# Rebuilding an antibody's grip on a DUF538 protein, one swap at a time

The target is a DUF538 domain-containing protein from rosids, and the binder is an antibody Fv, made of one heavy and one light variable domain. Both the structures and the shifts in binding described here are computed: they come from a structure prediction model's view of each mutant's interface, not from measurement.

Target sequence: MQKAAAAKRLLTKELKSKAEVYHGDKVCREKFCLLLAEKGLPEGLLRIENIEEYGYVKEIGFVWLKLEKKKEHRFDNIVVCYDSIVTAYVEPNKIKNLTGVKAKEFLVWFTLNEICVRSPPEGSIITFKSFVGLSMSFPFSFFKPT

Starting binder, heavy and light chains: VH: QVQLQESGAEVMKPGASVKISCKATGYNFNLLAMEWMKQRPGGGLEYIGEIAPREGETYYNEKFKGKATFTADTSSNTAYMQLSSLTSEDSAVYYCARLSSGYGYWGQGTTLTVSS VL: DIELTQSPATLSVTPGDSVSLSCRASQSVRRSLHWYQQKSHEPPRLLIKYISYRESGIPSRFSGSGSGTDFTLSINSVETEDFGMYFCGQGRQLPRTFGGGTKLEIK

Co-folded model of the target and the binder:
Amino acid sequence: MQKAAAAKRLLTKELKSKAEVYHGDKVCREKFCLLLAEKGLPEGLLRIENIEEYGYVKEIGFVWLKLEKKKEHRFDNIVVCYDSIVTAYVEPNKIKNLTGVKAKEFLVWFTLNEICVRSPPEGSIITFKSFVGLSMSFPFSFFKPT
Amino acid sequence: QVQLQESGAEVMKPGASVKISCKATGYNFNLLAMEWMKQRPGGGLEYIGEIAPREGETYYNEKFKGKATFTADTSSNTAYMQLSSLTSEDSAVYYCARLSSGYGYWGQGTTLTVSS
Amino acid sequence: DIELTQSPATLSVTPGDSVSLSCRASQSVRRSLHWYQQKSHEPPRLLIKYISYRESGIPSRFSGSGSGTDFTLSINSVETEDFGMYFCGQGRQLPRTFGGGTKLEIK
């Protein structure tokens, strides 16, 4: 509740003035996917169409995506829902303070707060985390472009 | 550390009902579904269903509809499964578990014996 | 319901042997196939998740492979602590289902 309102306030005029801002689905997708790859995150995380705006504040790692409307995408047995505005801070192998994303596996909805990649010997795993220890883990290959 | 602690073994007569509990510690009980499994002698595992503790939403395997009923008490972090109209076919070890989303937590099991 | 068929039902081996356990699904489970170990009088223990990803603390002698409908759990150089039952389970759809198990026993 308060976090959702705070997330929308992070898209202030002041913050936007410090950002590299892109418009149009093709450019936004290309630029965001390049950032994800640079940070060791799977490009397949972005499986949605009609991105209106992408902003990136390189100095602090802050990003936002503005979508035409709320979107859904199915990753195997998980449904991921995106609000029309998604914000986060991006670091190597990690996305922190994520807002505007939730997922459902069978009966349970959870709001995602963090995404991280770990590389155990048997292969890379991407973990989606919510507040208070809730998490979901999947093979990195789950999200690679096909 | 995540721990799922089930209630003790039960010996019941045919026609009775039993309620098995599962107390969760070490993770947020309210936000994760609790799953239930049955294991008969001979080793086979059957999924009974699950409950989302905060919302109270349930899923029951068709095979167990009318047999099993799930409840949860979020104030005590405890899930419950009631088995009704017991028969010898209900004699088994029952597990609560958290297996979805890459988890692998299991309770220690509750042995139910139904005999005349 | 997705049926999982495990073979063989029993493997009798000597410590140091390498073995493979098979799990076949009646329809695609995509990547949502997991392997569990169960020793006498204990609950199951997750070994391998999503076909090939070892759970934390699982020795590297355990590995998983396969895709879609055909899956294999391999144990390279079986140790005495590895004897027990092994189950595959699918989480692609409800109801979750499990294979009948493979018993790994000392020869």
């Amino acid at each position: 509740m308060q976090k959702a309102a705070a997330a929308k306030r992070l898209l202030t005029k002041e913050l936007k003035s410090k950002a590299e801002v892109y418009h149009g689905d093709k450019v936004c997708r290309e630029k965001f996917c390049l950032l994800l790859a640079e940070k060791g995150l799977p490009e397949g995380l972005l499986r949605i169409e009609n991105i209106e705006e992408y902003g990136y504040v390189k100095e602090i790692g802050f990003v936002w995506l503005k979508l035409e409307k709320k979107k859904e995408h199915r990753f195997d047995n998980i449904v991921v829902c995106y609000d029309s505005i998604v914000t986060a801070y991006v670091e190597p192998n990690k996305i922190k303070n994520l807002t505007g994303v939730k997922a459902k596996e069978f009966l349970v909805w959870f709001t995602l707060n963090e995404i991280c990649v770990r590389s155990p010997p048997e292969g890379s795993i991407i973990t989606f985390k919510s507040f208070v220890g809730l998490s979901m883990s999947f093979p990195f290959s789950f999200f690679k472009p096909t | 550390q995540v721990q799922l602690q089930e209630s003790g073994a039960e010996v019941m007569k045919p026609g009775a009902s039993v309620k098995i509990s599962c107390k969760a510690t070490g993770y947020n009980f309210n936000l994760l579904a609790m799953e239930w499994m049955k294991q008969r002698p001979g080793g086979g595992l059957e999924y009974i269903g699950e409950i989302a503790p905060r919302e109270g939403e349930t899923y029951y395997n068709e095979k167990f509809k009318g047999k099993a009923t799930f409840t949860a008490d979020t104030s005590s972090n405890t899930a419950y499964m009631q088995l009704s109209s017991l028969t010898s076919e209900d004699s088994a070890v029952y597990y609560c578990a958290r297996l979805s989303s890459g988890y692998g937590y299991w309770g220690q099991g509750t042995t139910l014996t139904v005999s005349s | 319901d997705i049926e999982l068929t495990q073979s063989p039902a029993t493997l009798s081996v000597t410590p140091g042997d390498s073995v493979s356990l098979s799990c076949r699904a009646s329809q695609s489970v995509r990547r949502s196939l997991h392997w569990y170990q169960q020793k006498s009088h204990e609950p199951p223990r997750l070994l391998i998740k999503y076909i090939s990803y070892r759970e934390s603390g699982i020795p590297s002698r355990f590995s998983g492979s396969g895709s879609g409908t055909d899956f294999t759990l391999s144990i390279n150089s079986v140790e005495t602590e590895d004897f027990g039952m092994y189950f595959c389970g699918q989480g692609r759809q409800l109801p979750r289902t499990f294979g009948g198990g493979t018993k790994l026993e000392i020869k």

Residues are numbered sequentially along each chain, not by an antibody scheme.

## The site and the starting contacts

The modelled site is a run of strands and loops with mixed chemistry. Target Asp76, Glu105 and Glu122 supply negative charge, while Phe106, Leu107, Val132, Leu134, Met136, Phe138, Pro139 and Phe142 supply greasy surface.

The heavy chain covers Glu105 to Leu107 and the strand around Ser135. Its Glu50, Glu57 and Tyr59 rest on Leu107, Ser101 hydrogen-bonds to Glu105, and Tyr103 hydrogen-bonds to the backbone of Ser135. The light chain faces Asp76 with Arg30, Ser32 and Arg92, reaches Glu122 with Arg54, sets Leu94 on Phe106, and lays Tyr50 and Tyr53 near Pro139.

## The light-chain edge and the heavy-chain loops

Light R54K replaces one positively charged side chain in CDR-L2 with another. The swap is predicted to leave binding about where it was, so the starting design stays the running best. Arg54 forms a salt bridge with target Glu122; Lys54 shows no steady contact, and heavy Asn28 also loses its touch on Val132. The bridge probably contributes little to the predicted binding.

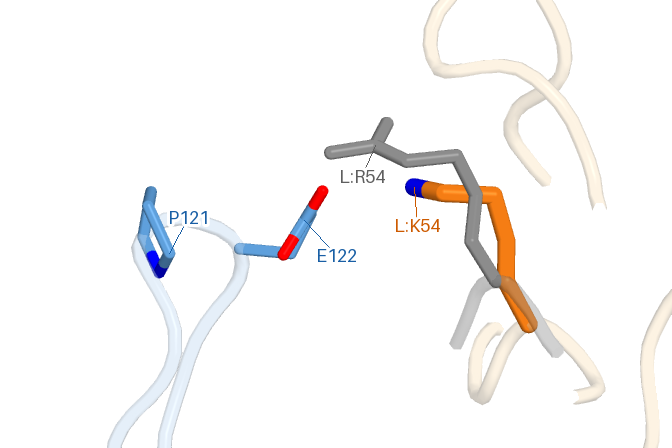
Light R54K beside target Pro121 and Glu122, with the old side chain in gray, the new one in orange and the target's residues in blue. Throughout, dashed lines are the polar contacts of just the one model drawn; a bond that most other predictions lack is treated as absent in the text.

Heavy A33V adds a little bulk in CDR-H1, and is computed to be strongly unfavorable. It is not kept. Ala33 sits close to target Val108 with only marginal contact. With Val33 the model no longer settles on a trustworthy placement, so the new contacts can't be read. One inference is that this spot has little room for a larger side chain.

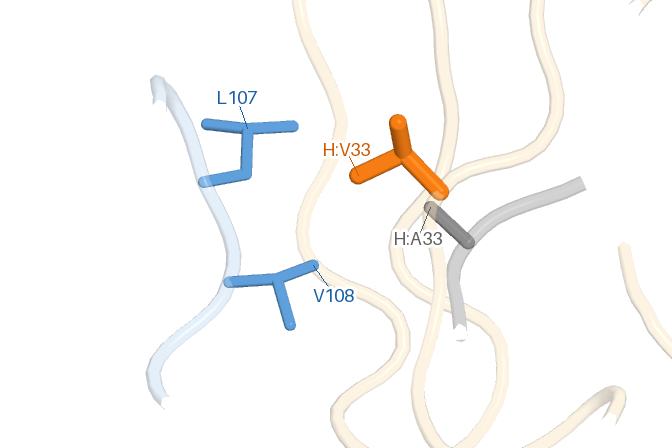
Heavy A33V near target Leu107 and Val108.

The next mutant pairs heavy N28Q in CDR-H1 with heavy Y103T in CDR-H3. Predicted binding is essentially unchanged, and neither swap is carried forward. Gln28 rests on target Val132 just as Asn28 did. Thr103, however, loses both the hydrogen bond to the backbone of Ser135 and the packing against that residue, perhaps because it is much smaller than tyrosine. On the light chain, Arg30 gives up its salt bridge with Asp76, while Arg92 gains a hydrogen bond to that residue's backbone but lies near the like-charged Arg74.

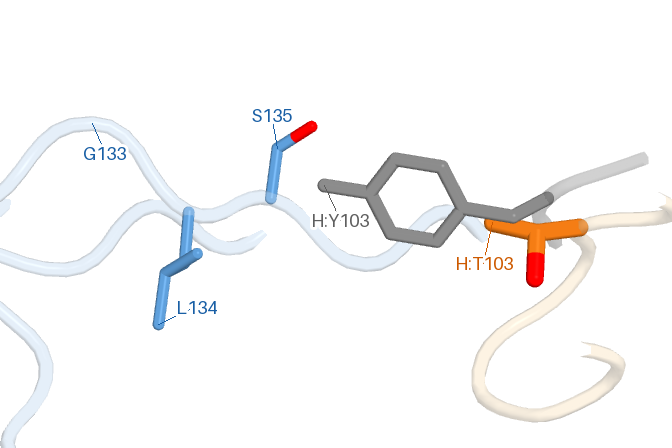
Heavy Y103T near target Gly133, Leu134 and Ser135.

Heavy S100H and heavy Y103L, both in CDR-H3, are tried together. This mutant too is computed to be neither clearly favorable nor unfavorable, and the running best stands. Ser100 has only slight contact with target Glu105 and Phe106, whereas His100 packs against both. Leu103 loses tyrosine's contacts with Ser135, as expected of a side chain that cannot hydrogen-bond, and light Arg30 again drops its bridge to Asp76. The gain at 100 may offset the losses, but the pair cannot show that.

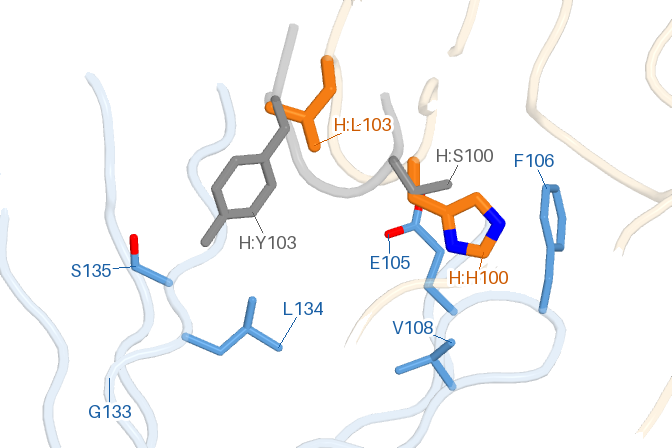
Heavy S100H and Y103L near target Glu105, Phe106, Val108, Gly133, Leu134 and Ser135.

## CDR-L3 over Asp76 and Phe106, with CDR-H2 alongside

Light R92L trades a charged side chain in CDR-L3 for a greasy one. It is predicted to boost binding and becomes the new running best. Arg92 forms a salt bridge with target Asp76; Leu92 packs against the same residue without one. Elsewhere, light Arg31 gains a hydrogen bond to the backbone of Phe142, while heavy Asn28 loses Val132 and light Arg54 loses its bridge to Glu122. Since light Arg30 also offers Asp76 a positive charge, a second arginine may have been dispensable, though that does not fully explain the gain.

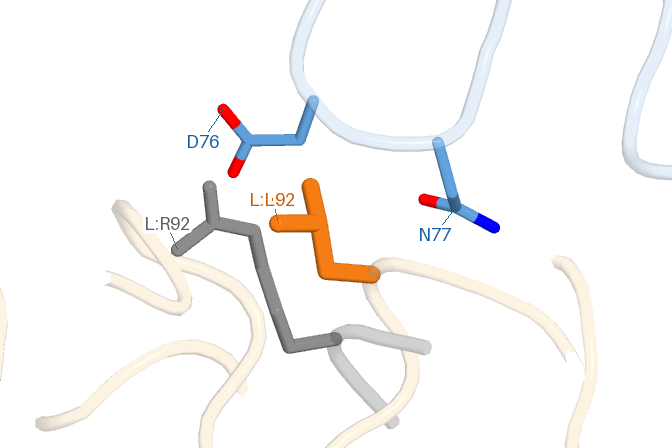
Light R92L near target Asp76 and Asn77.

With Leu92 in place, heavy A52P in CDR-H2 is combined with light L94T in CDR-L3. The double mutant is predicted to diminish binding severely and is dropped. Before the swaps, Ala52 packs on target Leu107 and Leu94 on Phe106. Afterwards, neither position has a reliable modelled placement. Proline stiffens the backbone, which may disturb the heavy loop, but the result cannot be assigned to either swap.

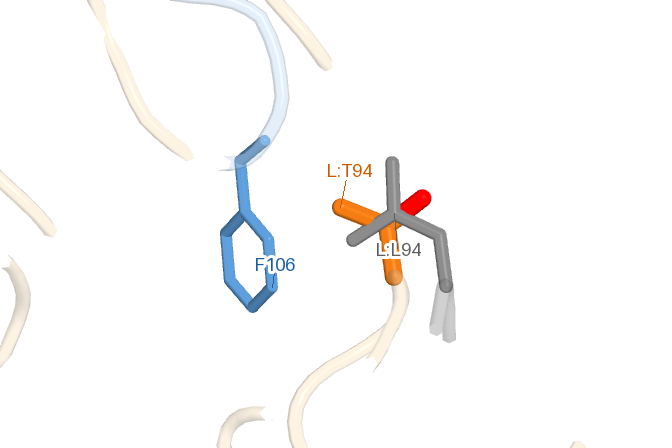
Light L94T beside target Phe106.

Light L92V and light L94S change two CDR-L3 positions at once. They are computed to be highly unfavorable as a pair, leaving the running best untouched. Leu92 had been packing on target Asp76 and Leu94 on Phe106; the model offers no dependable pose for their replacements. Serine is small and polar, which may suit the phenylalanine poorly, but the valine could equally be involved.

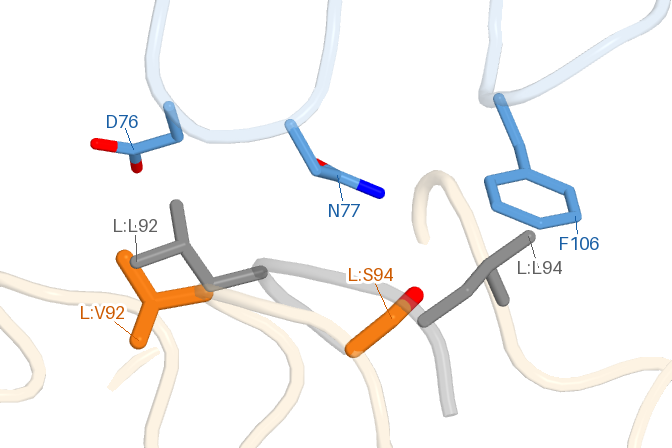
Light L92V and L94S near target Asp76, Asn77 and Phe106.

Heavy E57Q removes a negative charge from CDR-H2 while keeping nearly the same size. The predicted effect is no real change, and Glu57 remains in the running best. Both side chains pack on target Leu107. Because leucine is uncharged, the glutamate's charge probably matters little here.

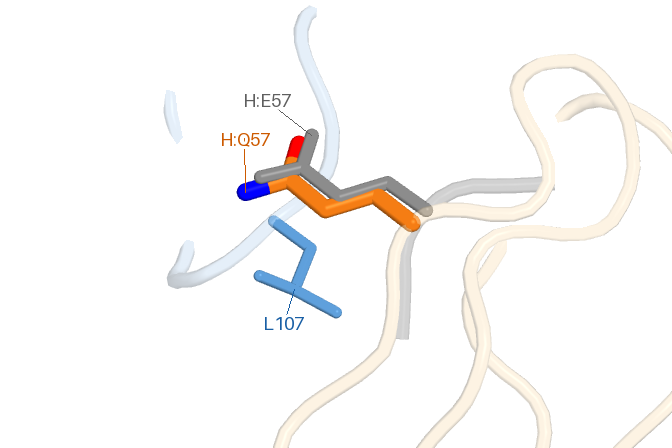
Heavy E57Q beside target Leu107.

Light L92W and light L94G push the two CDR-L3 positions in opposite directions, one larger and one bare. Together they are predicted to diminish binding by a wide margin, and neither is kept. The contacts at stake are again Leu92 on target Asp76 and Leu94 on Phe106, and again the model gives no trustworthy arrangement to replace them. Glycine has no side chain to lay against Phe106, a plausible part of the problem, though the bulky tryptophan may matter as much.

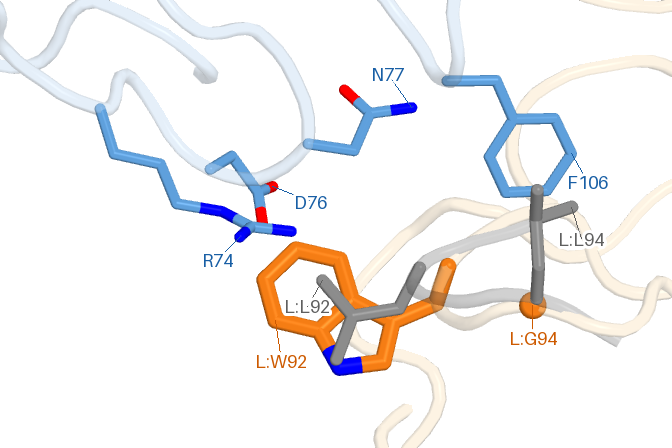
Light L92W and L94G near target Arg74, Asp76, Asn77 and Phe106.

## Around Val132, Ser135 and Phe142

Three swaps arrive together: heavy L31I in CDR-H1, heavy Y103L in CDR-H3 and light Q93D in CDR-L3. The mutant is computed to be unfavorable, so the running best is unchanged. Ile31 still packs on target Val132, and Asp93 grazes Phe106 much as Gln93 did. Leu103 loses the hydrogen bond to the backbone of Ser135. There are gains as well: heavy Glu50 reaches Phe106 and hydrogen-bonds to the backbone of Leu107, and heavy Leu99 packs on Glu105. The lost hydrogen bond may contribute to the drop, but three swaps at once leave the cause open.

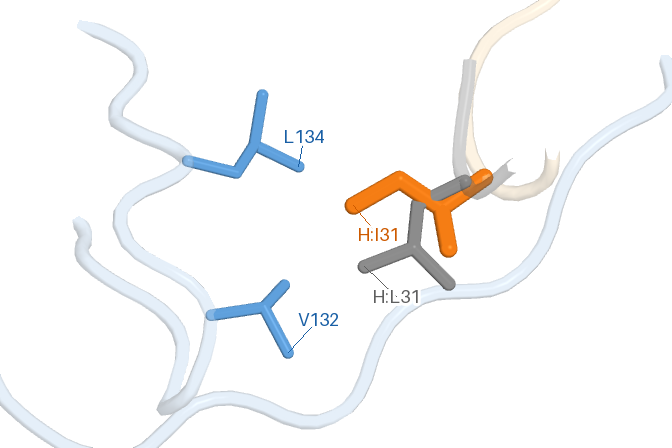
Heavy L31I near target Val132 and Leu134.

Light R31H puts a smaller, aromatic side chain into CDR-L1. It is predicted to boost binding, and joins Leu92 in the running best. Arg31 packs on target Phe142 and hydrogen-bonds to its backbone, while its own backbone bonds to Asp76. His31 keeps that backbone bond, adds another hydrogen bond to Asp76, and packs on both Ser141 and Phe142. Nearby, light Tyr50 gains contact with Pro139, and Tyr53 exchanges its packing on Ser137 for a hydrogen bond to the backbone of Ser124. Histidine, both aromatic and polar, may suit a spot between a phenylalanine and an aspartate.

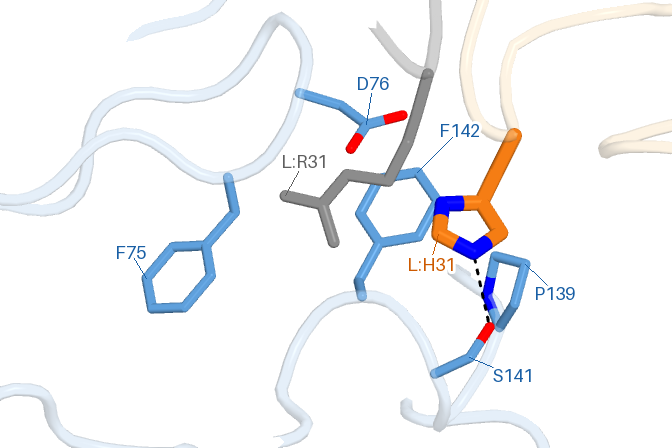
Light R31H near target Phe75, Asp76, Pro139, Ser141 and Phe142.

Heavy Y103L returns, this time with light S32F in CDR-L1 and light K49N in the framework. The triple mutant is computed to be deeply unfavorable and goes no further. Tyr103 had its hydrogen bond to the backbone of target Ser135, Ser32 lightly touched Asp76, Asn77 and Phe142, and Lys49 had no steady contact. None of the three new side chains is placed with confidence. Phenylalanine is far bulkier than serine and may crowd its surroundings, but no mutant tests it alone.

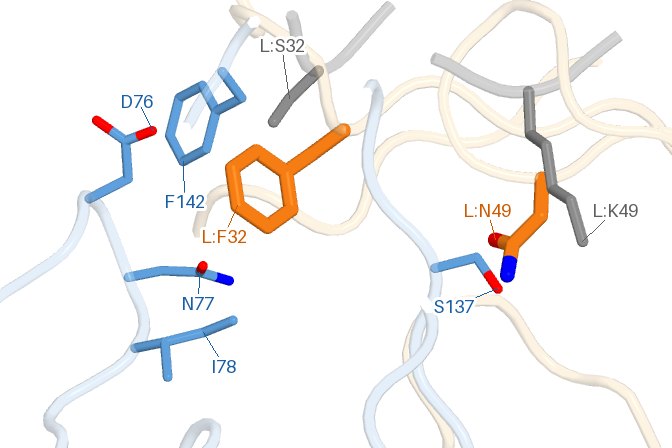
Light S32F and K49N near target Asp76, Asn77, Ile78, Ser137 and Phe142.

## The heavy chain on Glu105, Phe106 and Leu107

Heavy E50R reverses a charge in CDR-H2. This single swap is predicted to diminish binding greatly, and Glu50 stays. Glu50 packs on target Leu107; Arg50 moves to Phe106 instead. Heavy Glu57 and Tyr59 both lose their packing on Leu107. The longer arginine may disrupt this cluster, which would fit the loss of its neighbours' contacts.

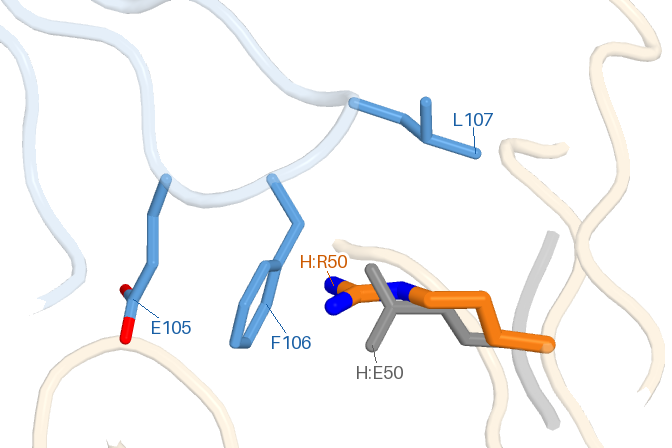
Heavy E50R near target Glu105, Phe106 and Leu107.

Heavy S100R and S101I, in CDR-H3, are joined by light S52A in CDR-L2. The combination is computed to be unfavorable, and none of it is carried forward. Arg100 keeps the packing on target Glu105 that Ser100 had and adds Phe106. Position 52 has no steady contact before or after. At 101, serine's two hydrogen bonds to Glu105, one of them from its backbone, both vanish; Ile101 packs on Phe110 and Met136 instead. Isoleucine's side chain cannot hydrogen-bond, a likely but unisolated contributor.

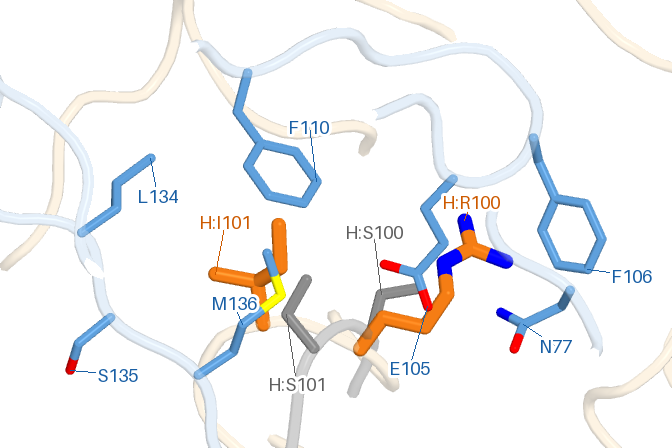
Heavy S100R and S101I near target Asn77, Glu105, Phe106, Phe110, Leu134, Ser135 and Met136.

## The light chain on Asp76 and the Pro139 surface

Light R30K in CDR-L1 is paired with light Y53L in CDR-L2. The pair is predicted to boost binding, and both swaps enter the running best. Lys30 still packs on target Asp76 but lacks arginine's salt bridge. Tyr53 had packed on Gly123, Ser124, Ile125 and Pro139, with a hydrogen bond to the backbone of Ser124; Leu53 gives up that bond and settles on Ile125, Ser137, Phe138 and Pro139. Light His31 also picks up Phe75, while Tyr50 lets go of Pro139. A greasy leucine probably suits this largely greasy patch, though the two swaps are not separated.

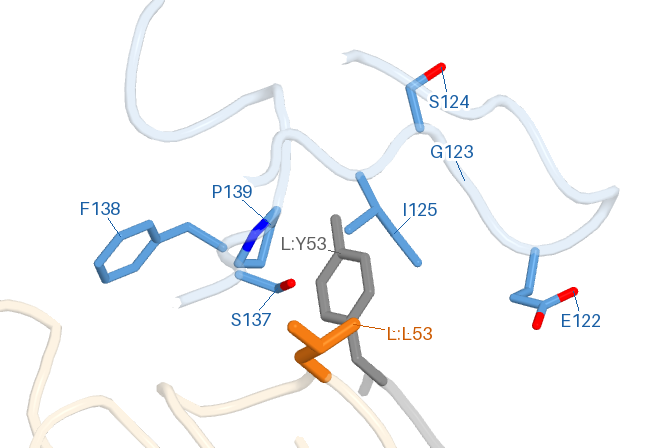
Light Y53L near target Glu122, Gly123, Ser124, Ile125, Ser137, Phe138 and Pro139.

## Both chains around Phe106

Heavy L32S in CDR-H1, heavy S100H in CDR-H3 and light L94A in CDR-L3 are made together. The triple mutant is computed to be favorable, and all three swaps are carried forward. Leu32 had packed on target Leu134, whereas Ser32 only skims Val108. His100 keeps Glu105 and adds Phe106, and Ala94 holds on to Phe106 despite its smaller size. Heavy Glu50 and Tyr59 now reach Phe106 too. Aromatic histidine may pair well with that phenylalanine, but the gain belongs to the set as a whole.

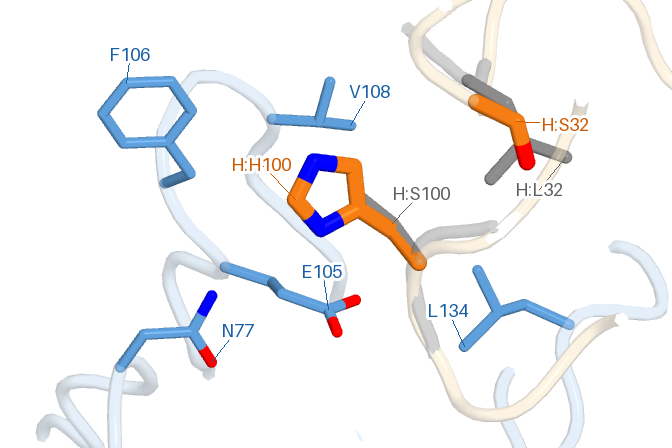
Heavy L32S and S100H near target Asn77, Glu105, Phe106, Val108 and Leu134.

Heavy S101R tests a long, positively charged side chain in CDR-H3. It is predicted to diminish binding, so Ser101 stays. The backbone hydrogen bond to target Glu105 survives, but the second bond from Ser101 is lost, and Arg101 packs on Phe110 as well as Met136. Heavy Leu31 gains Leu134, Ala52 gains Leu107 and His100 gains a hydrogen bond to Glu105, while light Ser32 loses its backbone bond to Asp76. Arginine's bulk may be a poor fit here; its charge brings no salt bridge with Glu105 in the model.

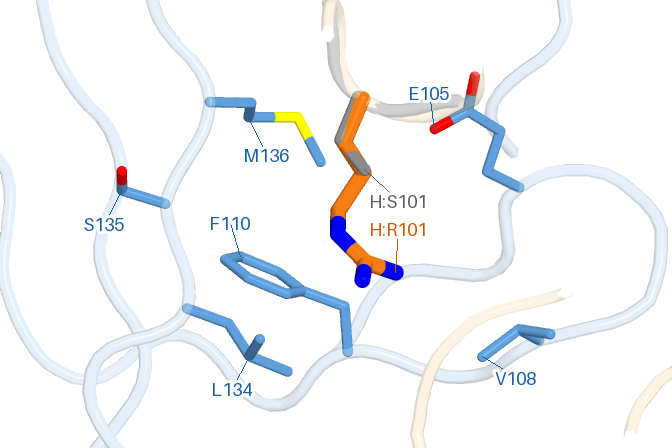
Heavy S101R near target Glu105, Val108, Phe110, Leu134, Ser135 and Met136.

## The best design

The overall best is the mutant that brought in heavy Ser32 and His100 with light Ala94. Relative to the start it carries heavy L32S and S100H, and light R30K, R31H, Y53L, R92L and L94A. Its predicted binding is far better than the starting design's, and its modelled interface is confident.

Best design, heavy and light chains: VH: QVQLQESGAEVMKPGASVKISCKATGYNFNLSAMEWMKQRPGGGLEYIGEIAPREGETYYNEKFKGKATFTADTSSNTAYMQLSSLTSEDSAVYYCARLHSGYGYWGQGTTLTVSS VL: DIELTQSPATLSVTPGDSVSLSCRASQSVKHSLHWYQQKSHEPPRLLIKYISLRESGIPSRFSGSGSGTDFTLSINSVETEDFGMYFCGQGLQAPRTFGGGTKLEIK

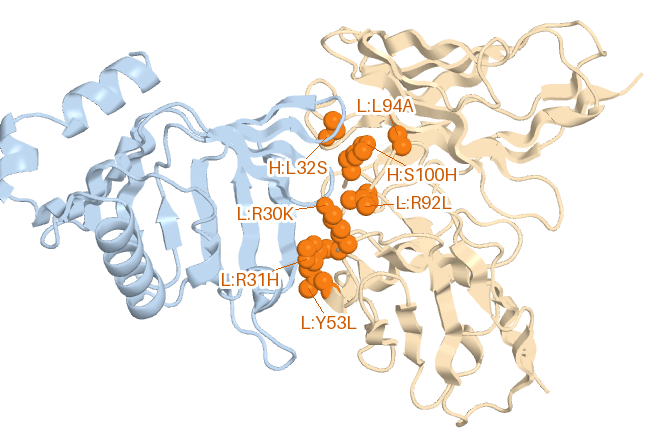
The whole best complex, with the target in pale blue, the binder in pale orange and the side chains that differ from the start as orange spheres.

## What this target wants from a binder

On the light chain, the predictions favor a compact, mixed surface around target Asp76 and Phe142. Histidine at 31 and leucine at 92 each help as single swaps. Lysine at 30 is acceptable within a favorable pair, so a salt bridge to Asp76 does not appear essential. Leucine at 53 suits the surface of Ile125, Phe138 and Pro139, with the same caveat about its partner. The salt bridge from Arg54 to Glu122 looks optional.

Around Phe106, light position 94 accepts alanine in a favorable set, while threonine, serine and glycine appear only in strongly unfavorable combinations. A small, nonpolar side chain is therefore the safer choice, though its own effect is untested. Heavy His100 is promising on Glu105 and Phe106, but was neutral in one pairing and favorable in another set.

The heavy chain is best left alone at several points. The predictions favor glutamate at 50 over arginine, alanine at 33 over valine, and serine at 101, where arginine alone is unfavorable and isoleucine appears in an unfavorable set. Position 57 needs packing on Leu107 more than charge. Tyr103 is a sensible residue to keep for its hydrogen bond to the backbone of Ser135, yet its replacements range from neutral to strongly unfavorable depending on their partners, so its weight remains uncertain.

Above all, the predictions advise against added bulk where the fit is close, and against assuming that every charge on the target needs an opposite charge on the binder.